Antibody mutations against a bacterial DUF1653 protein

The target is a bacterial DUF1653 domain-containing protein. The antibody's site covers several of its strands and neighbouring loops, where aromatic and leucine side chains lie among charged ones.

Target sequence: MTEPTPAPATPPAPPEPGIYRHFKGALYEVVGTGRHSETEEPLVFYRKLYDDYSFWVRPLADFVAHVTRGEHDGPRFTRLH

Starting antibody Fv: VH: QVQLVQSGAEVKKPGSSVKVSCKASGGIFRYLQLSWVRQAPGQGLEWMGWIHPRARLENYAQKFQGRVIITADESSNTAYMELNSLKSEDTAVYYCAKAGHYSTPKSETRIPENLDIWGQGTMVTVSS VL: DIVLTQTPLSLPVSLGDQASISCRSSQSLLYEDGDNALHWYLQKPGQSPKLLIYKASNRASGVPDRFSGSGSGTDFTLKISRVEAEDLGVYFCSQSVGFTTITFGAGTKLELK

A model of the two together, with the target as the first chain:
């Protein structure tokens, strides 16, 4: 008889696709989410809307995290539309 | 390489409006963050606002809030700046300019809003 | 409101001189990541402004290496190691703190003695 596993933590909701502003000011387009093929870690896929317009990926938990830095105390990324 | 070509010079009466166009080529228009900057004769540069078509986002300098409207038409790759309630002190050359590219190793780096490509300028003269 | 103060407002030179232009900000332009939101432009007579230096020290594409930018926080300097005739015009610094607005210094006119 195995011991019961701890209740799973409520996973963060995936961010809606759309336009986001990072708390440092830069603009991004979230295009979707996926999982890392080996670790199954959920990831957010987004594009810089500046500079070279390159495509980037970040762990979902980190993308939706609350951040306290300098005068900022709020979400790392804020959805604009 | 991106190029910005602006509409021709205009002469306007006080109280009227002007709409200056800025046609972009050589890039993907919806990704260009475009600013408008003016320069009165013999004076310095004054930023008026910007638009990012893909983000559907605009921002205006406080001095111009309520008088300036910046728009973009993706079908013609053209941005517009409309200035209302013109006064003689609005006589200036109006430039459109694009936010620049630069390489950075970090995706979280704050965007500096430098302006790397400028249109040729549009002289707007406001006189009675 | 961030004020950028350029000195001198007029800089007479002879061709081949070294030139140095100062821009001082009323507030720090240094981000947490070490970048400064300070840029330099040259407007030659009868032309649109052109970007010379971005983020205090990075030369824009096509800008000769005789141009260099330095400084951090509130004090910034543009240097021209050997002034050429094509370098004459008005130099502006600008800042972009706050992600939403841009302001310019009053300009420094580089002109022949």
């Amino acid at each position: 008889m195995t011991e019961p596993t701890p209740a799973p933590a409520t996973p963060p909701a995936p961010p809606e696709p759309g336009i986001y502003r990072h708390f440092k000011g830069a603009l991004y387009e979230v295009v979707g989410t996926g999982r890392h093929s080996e670790t199954e870690e959920p990831l957010v896929f987004y594009r810089k809307l500046y500079d070279d317009y390159s495509f980037w990926v970040r762990p979902l938990a980190d993308f939706v995290a609350h951040v306290t830095r300098g005068e900022h105390d709020g979400p790392r990324f804020t959805r604009l539309h | 390489q991106v190029q910005l070509v602006q509409s021709g010079a205009e002469v306007k009466k006080p109280g009227s409006s002007v709409k200056v166009s800025c046609k972009a080529s050589g890039g993907i228009f919806r990704y260009l963050q475009l600013s408008w900057v003016r320069q009165a004769p013999g004076q310095g540069l004054e930023w008026m606002g910007w638009i990012h078509p893909r983000a559907r986002l605009e921002n205006y300098a406080q001095k111009f809030q309520g008088r300036v409207i910046i728009t973009a038409d993706e079908s013609s790759n053209t941005a517009y700046m409309e200035l209302n309630s013109l006064k003689s002190e609005d006589t200036a050359v109006y430039y459109c300019a694009k936010a620049g590219h630069y390489s950075t190793p970090k995706s979280e780096t704050r965007i500096p809003e430098n302006l790397d490509i400028w249109g040729q300028g549009t002289m707007v003269t406001v006189s009675s | 409101d961030i004020v950028l103060t350029q000195t001198p407002l007029s800089l007479p030179v002879s061709l081949g001189d070294q030139a140095s232009i100062s821009c001082r900000s009323s507030q720090s332009l240094l981000y947490e990541d070490g970048d400064n939101a300070l840029h330099w432009y040259l407007q030659k007579p009868g032309q649109s402004p052109k970007l010379l230096i971005y983020k205090a020290s990075n030369r824009a594409s096509g800008v000769p290496d005789r141009f260099s930018g330095s400084g951090s926080g509130t004090d910034f300097t543009l240097k021209i190691s050997r002034v050429e005739a094509e370098d004459l015009g008005v130099y502006f610094c600008s800042q972009s703190v706050g992600f939403t607005t841009i302001t310019f210094g009053a300009g420094t006119k580089l002109e022949l003695k």

Residues are numbered sequentially along each chain, and each step is compared with the incumbent, the best design so far. All structures and binding changes here are computed predictions that no measurement has confirmed.

Step 1, heavy-chain I111P in CDR-H3, leaves predicted affinity about the same. Isoleucine rests against target A26 and Y50, while proline reaches only A26, so the Y50 contact appears dispensable in this setting. The starting design remains the incumbent.

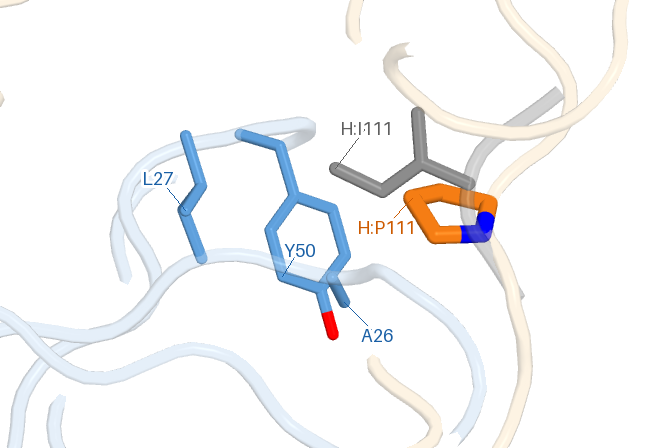
Heavy-chain I111P, with the old side chain in gray, the new one in orange and target A26, L27 and Y50 in blue. In every panel, a dashed line is a polar contact in that particular model; the text goes by what most predictions agree on, which may be fewer bonds.

Step 2 combines heavy-chain A55V in CDR-H2 with Y102I in CDR-H3 and is predicted to weaken binding greatly. The original residues make backbone hydrogen bonds to target H81 and D51, respectively. The mutant cannot be placed reliably on the target, so there are no new contacts to interpret. Beta-branched side chains might disturb these loops, but neither mutation can be blamed alone. Both are dropped.

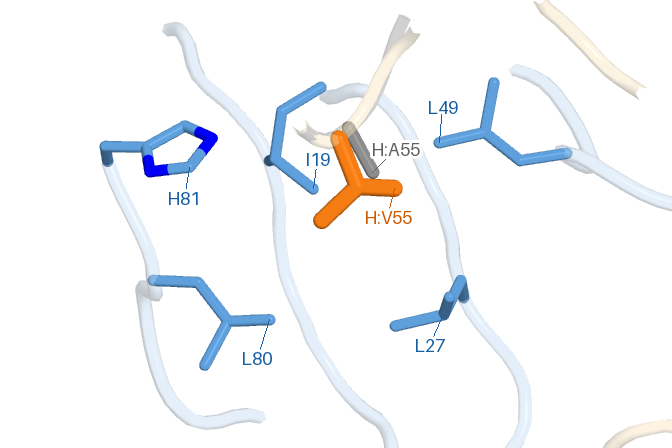
Heavy-chain A55V with target I19, L27, L49, L80 and H81.

With step 3, heavy-chain I111L plus light-chain F99Q in CDR-L3, the modelled interaction hardly changes. Leucine keeps target A26 and loses Y50, as proline does. Glutamine gives up phenylalanine's contact with target G25 and finds no lasting partner. Neither is kept.

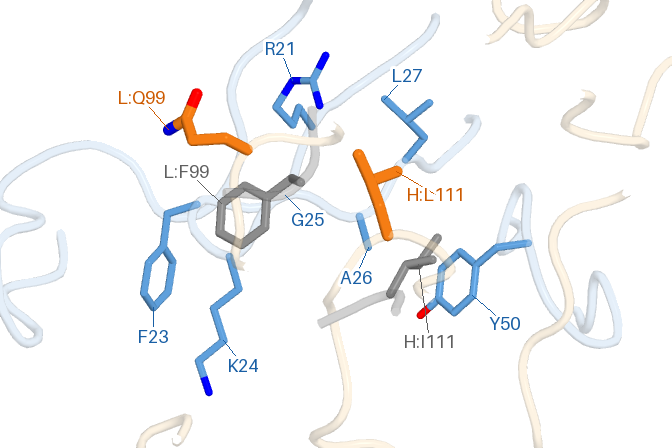
Heavy-chain I111L and light-chain F99Q with target residues including G25, A26 and Y50.

Step 4, heavy-chain R110W in CDR-H3, is predicted to strengthen binding. Arginine lies against target K24, whereas tryptophan covers both K24 and G25. A broad, neutral ring plausibly suits a lysine's hydrocarbon stem and the adjoining glycine better than another positive charge does. Light-chain F99 also shifts from target G25 onto L27 and Y50, while heavy-chain H101 loses its hydrogen bond to the target D51 backbone. This design becomes the incumbent.

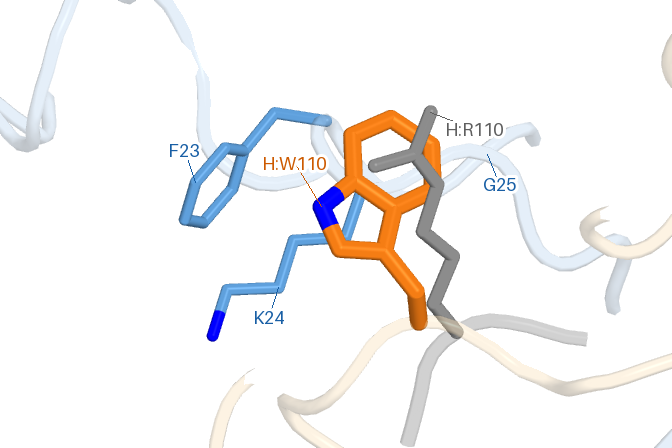
Heavy-chain R110W with target F23, K24 and G25.

In step 5, heavy-chain Y31R in CDR-H1 and S107P in CDR-H3, predicted affinity increases. Serine only grazes target Y28, Y50 and R58, but proline nestles against Y28, Y46, K48 and W56, a largely aromatic setting that suits its nonpolar ring. Heavy-chain R31 keeps tyrosine's packing and backbone hydrogen bond with target Y53, but loses L49 and trades a hydrogen bond to R47 for a close approach of like charges.

Elsewhere, heavy-chain P105 gains a backbone hydrogen bond to target K48, and heavy-chain E108 loses a salt bridge to target R76. Proline's packing is a plausible source of the gain, though the mutations are not tested apart. Both are carried forward.

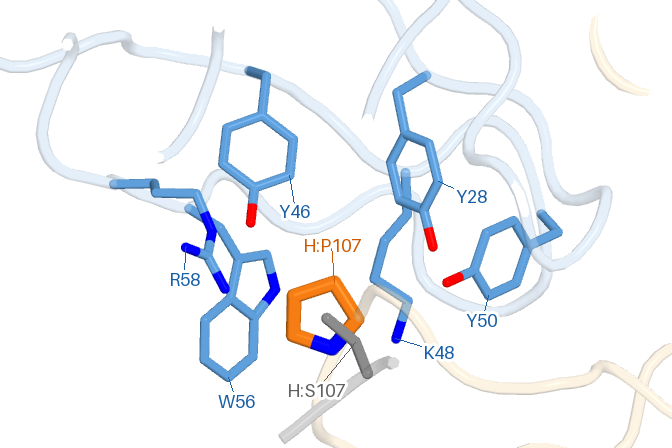
Heavy-chain S107P with target Y28, Y46, K48, Y50, W56 and R58.

Step 6, heavy-chain S103G in CDR-H3, is expected neither to help nor to hurt. Removing the hydroxyl costs a hydrogen bond to target D51, while heavy-chain T104 gains a backbone hydrogen bond to target K48. The incumbent stays.

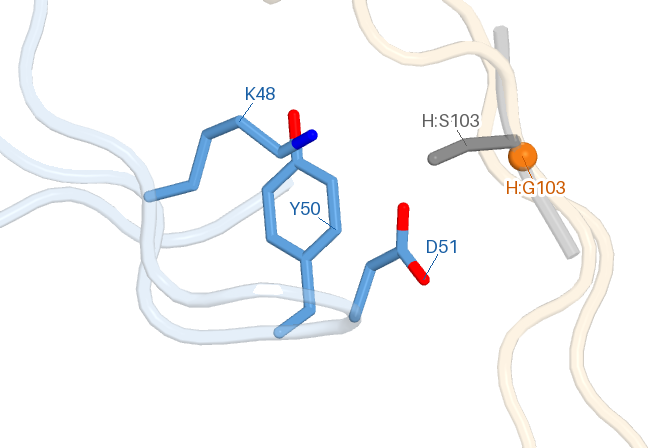
Heavy-chain S103G with target K48, Y50 and D51.

Step 7, heavy-chain S103N, is about level with the incumbent by the score. Asparagine merely brushes target K48 and D51. Since both replacements lose serine's hydrogen bond without a clear penalty, that bond probably contributes little. Serine is retained.

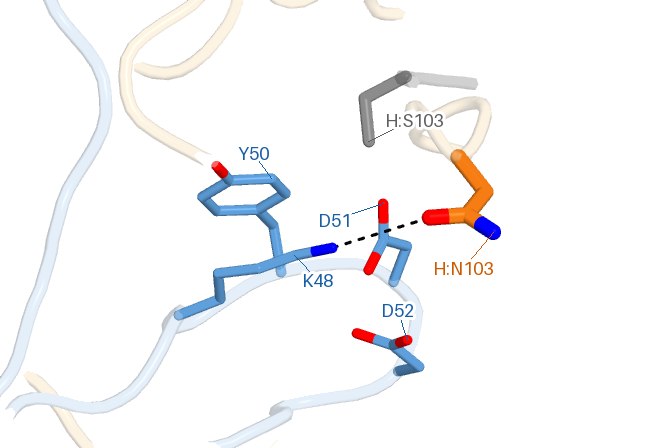
Heavy-chain S103N with target K48, Y50, D51 and D52.

Step 8 pairs heavy-chain L57I in CDR-H2 with light-chain F99A, and the modelled interaction gets weaker. Isoleucine keeps leucine's contact with target L80 but exchanges L27 for H81. In the incumbent, light-chain F99 lies across target A26, L27 and Y50 and makes a backbone hydrogen bond to R21; alanine scarcely reaches G25. Heavy-chain H101 also comes off target Y50. Lost ring packing may explain the decline, although L57I could contribute. Both are discarded.

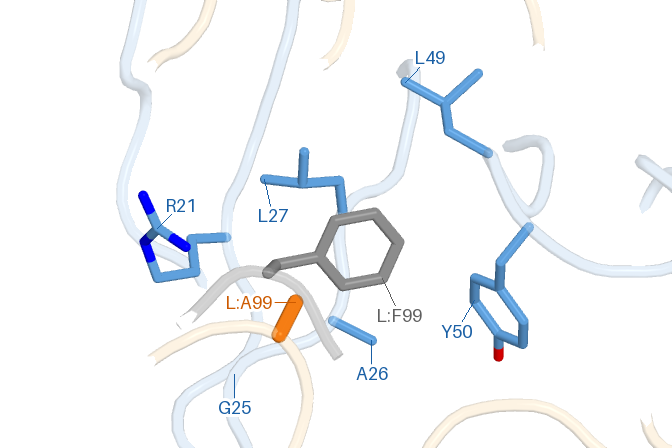
Light-chain F99A with target R21, G25, A26, L27, L49 and Y50.

Step 9, heavy-chain P105R in CDR-H3, makes little difference to predicted affinity. The backbone hydrogen bond to target K48 gives way to glancing contacts with K48 and W56, suggesting that this position is fairly tolerant. Proline stays.

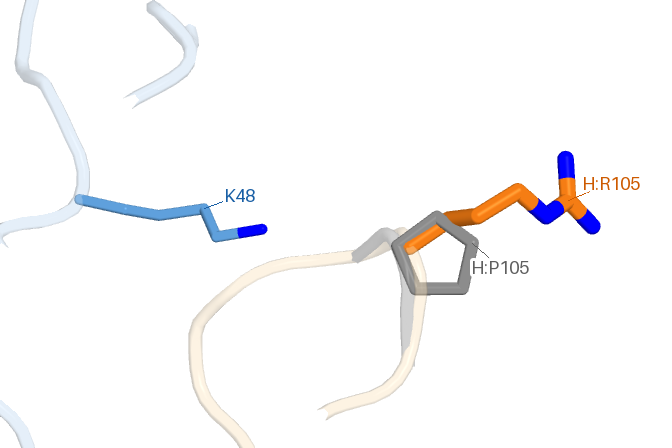
Heavy-chain P105R with target K48.

After step 10, heavy-chain E108D in CDR-H3 and light-chain E32D in CDR-L1, predicted binding is essentially unchanged. The shorter acids keep their salt bridges, to target R58 and K24 respectively. Heavy-chain D108 loses glutamate's hydrogen bonds to target H22 and Y46 and its contact with F77, but adds a backbone hydrogen bond to K24. Charge may matter more than reach here. Neither mutation is adopted.

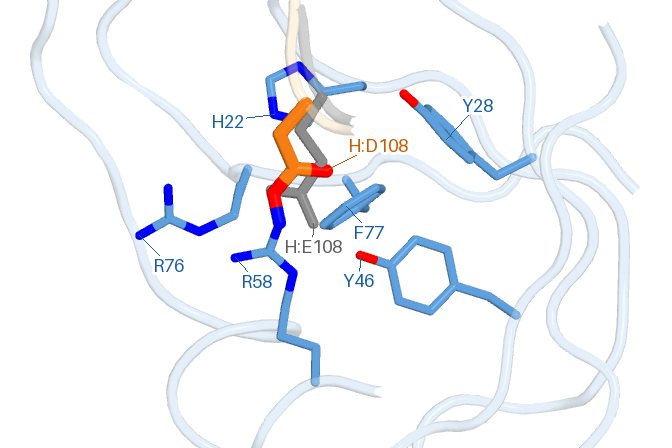
Heavy-chain E108D with target H22, Y28, Y46, R58, R76 and F77.

Step 11, heavy-chain W110E with light-chain F99S, is inferior by the score. Although its charge complements target K24, glutamate only skims the lysine that tryptophan lies against. Serine loses phenylalanine's contacts with target R21, A26, L27 and Y50 and just grazes G25. Replacing two rings with smaller polar groups probably uncovers too much surface, though their shares cannot be separated. The incumbent stands.

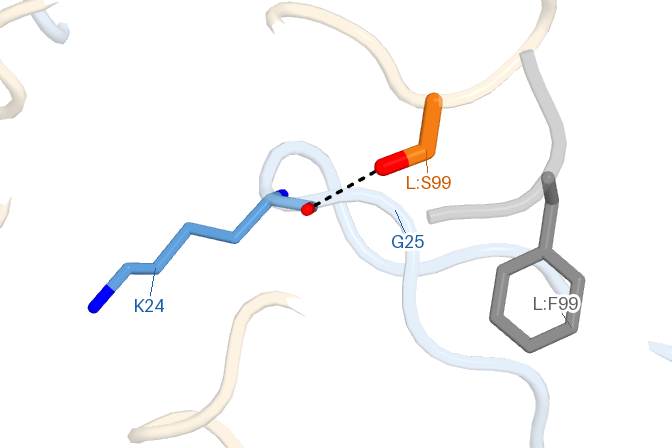
Light-chain F99S, with the old binder laid onto the new pose, beside target K24 and G25.

Step 12, heavy-chain I111W, is expected to hurt binding. Both residues contact target Y50, so the direct contact does not explain the result. Nearby, heavy-chain H101 moves from target Y50 to D51, and heavy-chain E108 loses its hydrogen bond to target Y46. Given the earlier tolerance of proline and leucine, the bulky indole may be displacing the loop. Isoleucine is kept.

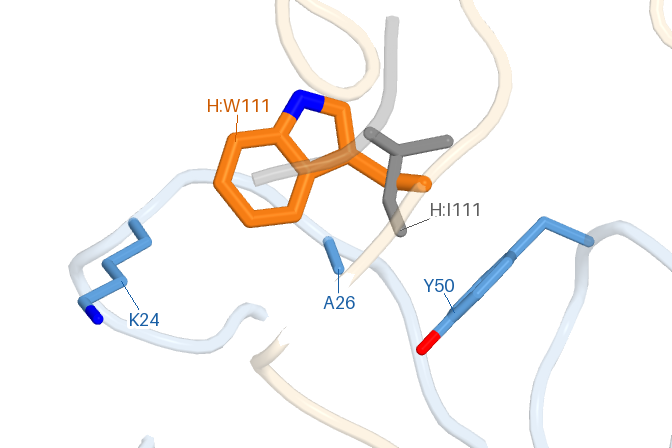
Heavy-chain I111W with target K24, A26 and Y50.

With step 13, light-chain F99R, predicted affinity decreases. Arginine settles against target K24 and G25, abandoning A26, L27, Y50 and the backbone hydrogen bond to R21. Heavy-chain H101 again loses target Y50. This single mutation suggests that a flexible, charged side chain is a poor substitute for a ring on this nonpolar patch. It is dropped.

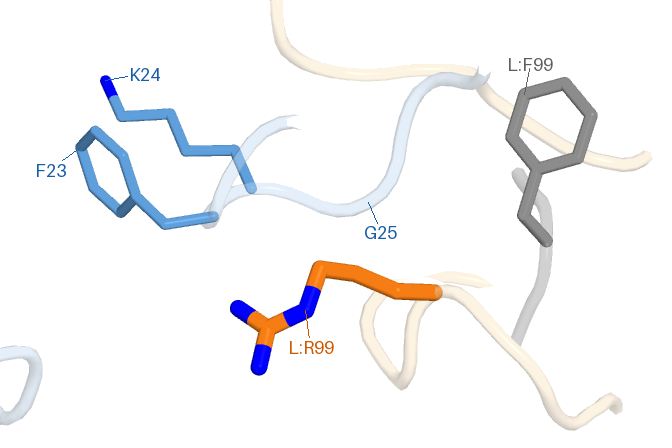
Light-chain F99R, with the old binder laid onto the new pose, beside target F23, K24 and G25.

Step 14, heavy-chain R31D together with R56Y in CDR-H2, is predicted to weaken binding. Both positions keep their packing and backbone hydrogen bonds, with target Y53 and H81 respectively, and aspartate removes a like charge near target R47. These contacts do not explain the decline. The cause may be indirect, as heavy-chain R54 loses its salt bridge to target E29 and leans on L49. Neither mutation is kept.

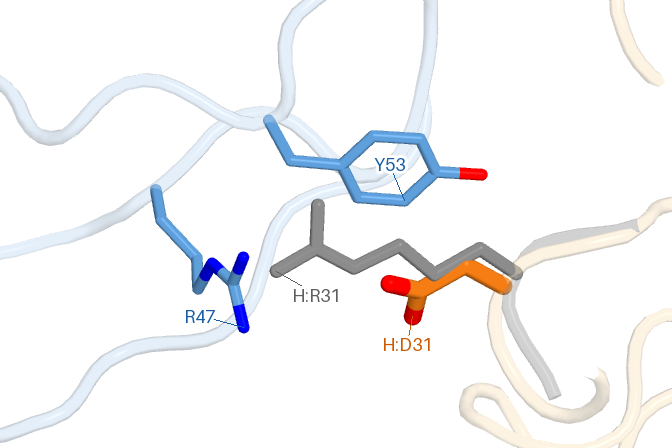
Heavy-chain R31D with target R47 and Y53.

In step 15, heavy-chain R54Y in CDR-H2, the modelled interaction gets stronger. Arginine forms a salt bridge with target E29 but sits close to the positive R47. Tyrosine hydrogen-bonds to both and lies against target E29, L49 and Y53, while heavy-chain H52 gains contact with target L27. A neutral hydroxyl can both donate and accept hydrogen bonds, which likely suits this mixed-charge spot, and the ring adds nonpolar contact. This design becomes the incumbent.

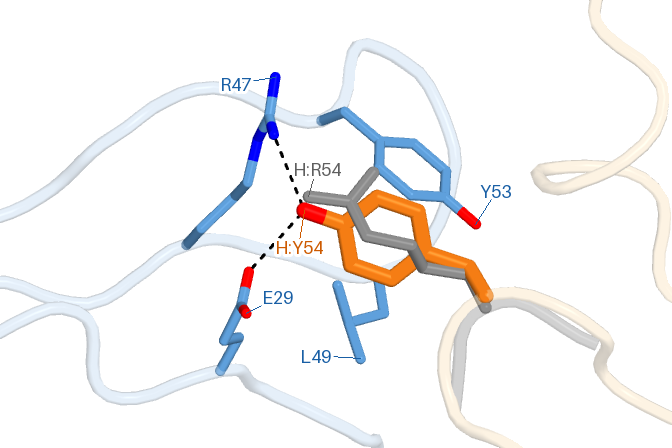
Heavy-chain R54Y with target E29, R47, L49 and Y53.

Step 16, light-chain F99Y, leaves predicted affinity about where it is. Tyrosine rests on target G25 and A26, without phenylalanine's contacts to R21, L27 and Y50. An aromatic ring near target A26 may therefore matter more than that exact set of partners. Phenylalanine stays.

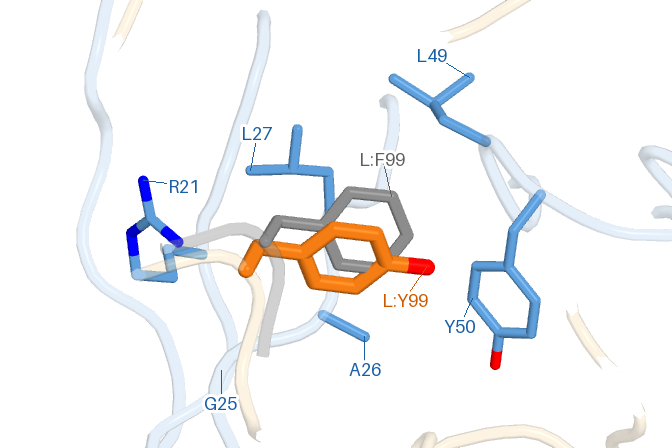
Light-chain F99Y with target R21, G25, A26, L27, L49 and Y50.

The best design overall comes from step 15 and carries heavy-chain Y31R, R54Y, S107P and R110W, with the light chain unchanged. Its modelled interface is confident, and it is predicted to bind far more strongly than the start.

Final design: VH: QVQLVQSGAEVKKPGSSVKVSCKASGGIFRRLQLSWVRQAPGQGLEWMGWIHPYARLENYAQKFQGRVIITADESSNTAYMELNSLKSEDTAVYYCAKAGHYSTPKPETWIPENLDIWGQGTMVTVSS VL: DIVLTQTPLSLPVSLGDQASISCRSSQSLLYEDGDNALHWYLQKPGQSPKLLIYKASNRASGVPDRFSGSGSGTDFTLKISRVEAEDLGVYFCSQSVGFTTITFGAGTKLELK

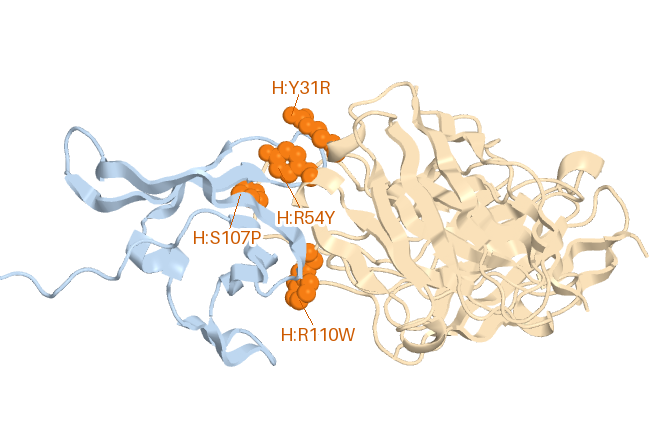
The final complex, with the target in pale blue, the binder in pale orange and the mutated side chains as orange spheres.

The predictions favor a binder that lays rings against this target. In heavy-chain CDR-H3, that means tryptophan at 110 against target K24 and proline at 107 among target Y28, Y46 and W56, the latter tested only alongside Y31R. Heavy-chain 108 pairs with target R58 as either acid, and heavy-chain 111 suits a modestly sized nonpolar residue. In CDR-H2, tyrosine is favored at heavy-chain 54 between target E29 and R47, while heavy-chain 55 and 56 supply backbone hydrogen bonds to target H81. Light-chain 32 offers an acid to target K24, and once heavy-chain W110 is present, light-chain 99 does best as phenylalanine or tyrosine.

The predictions argue against tryptophan at heavy-chain 111, arginine at light-chain 99 and, less certainly, small residues there. They also disfavor the heavy-chain pairs R31D with R56Y and, most strongly, A55V with Y102I.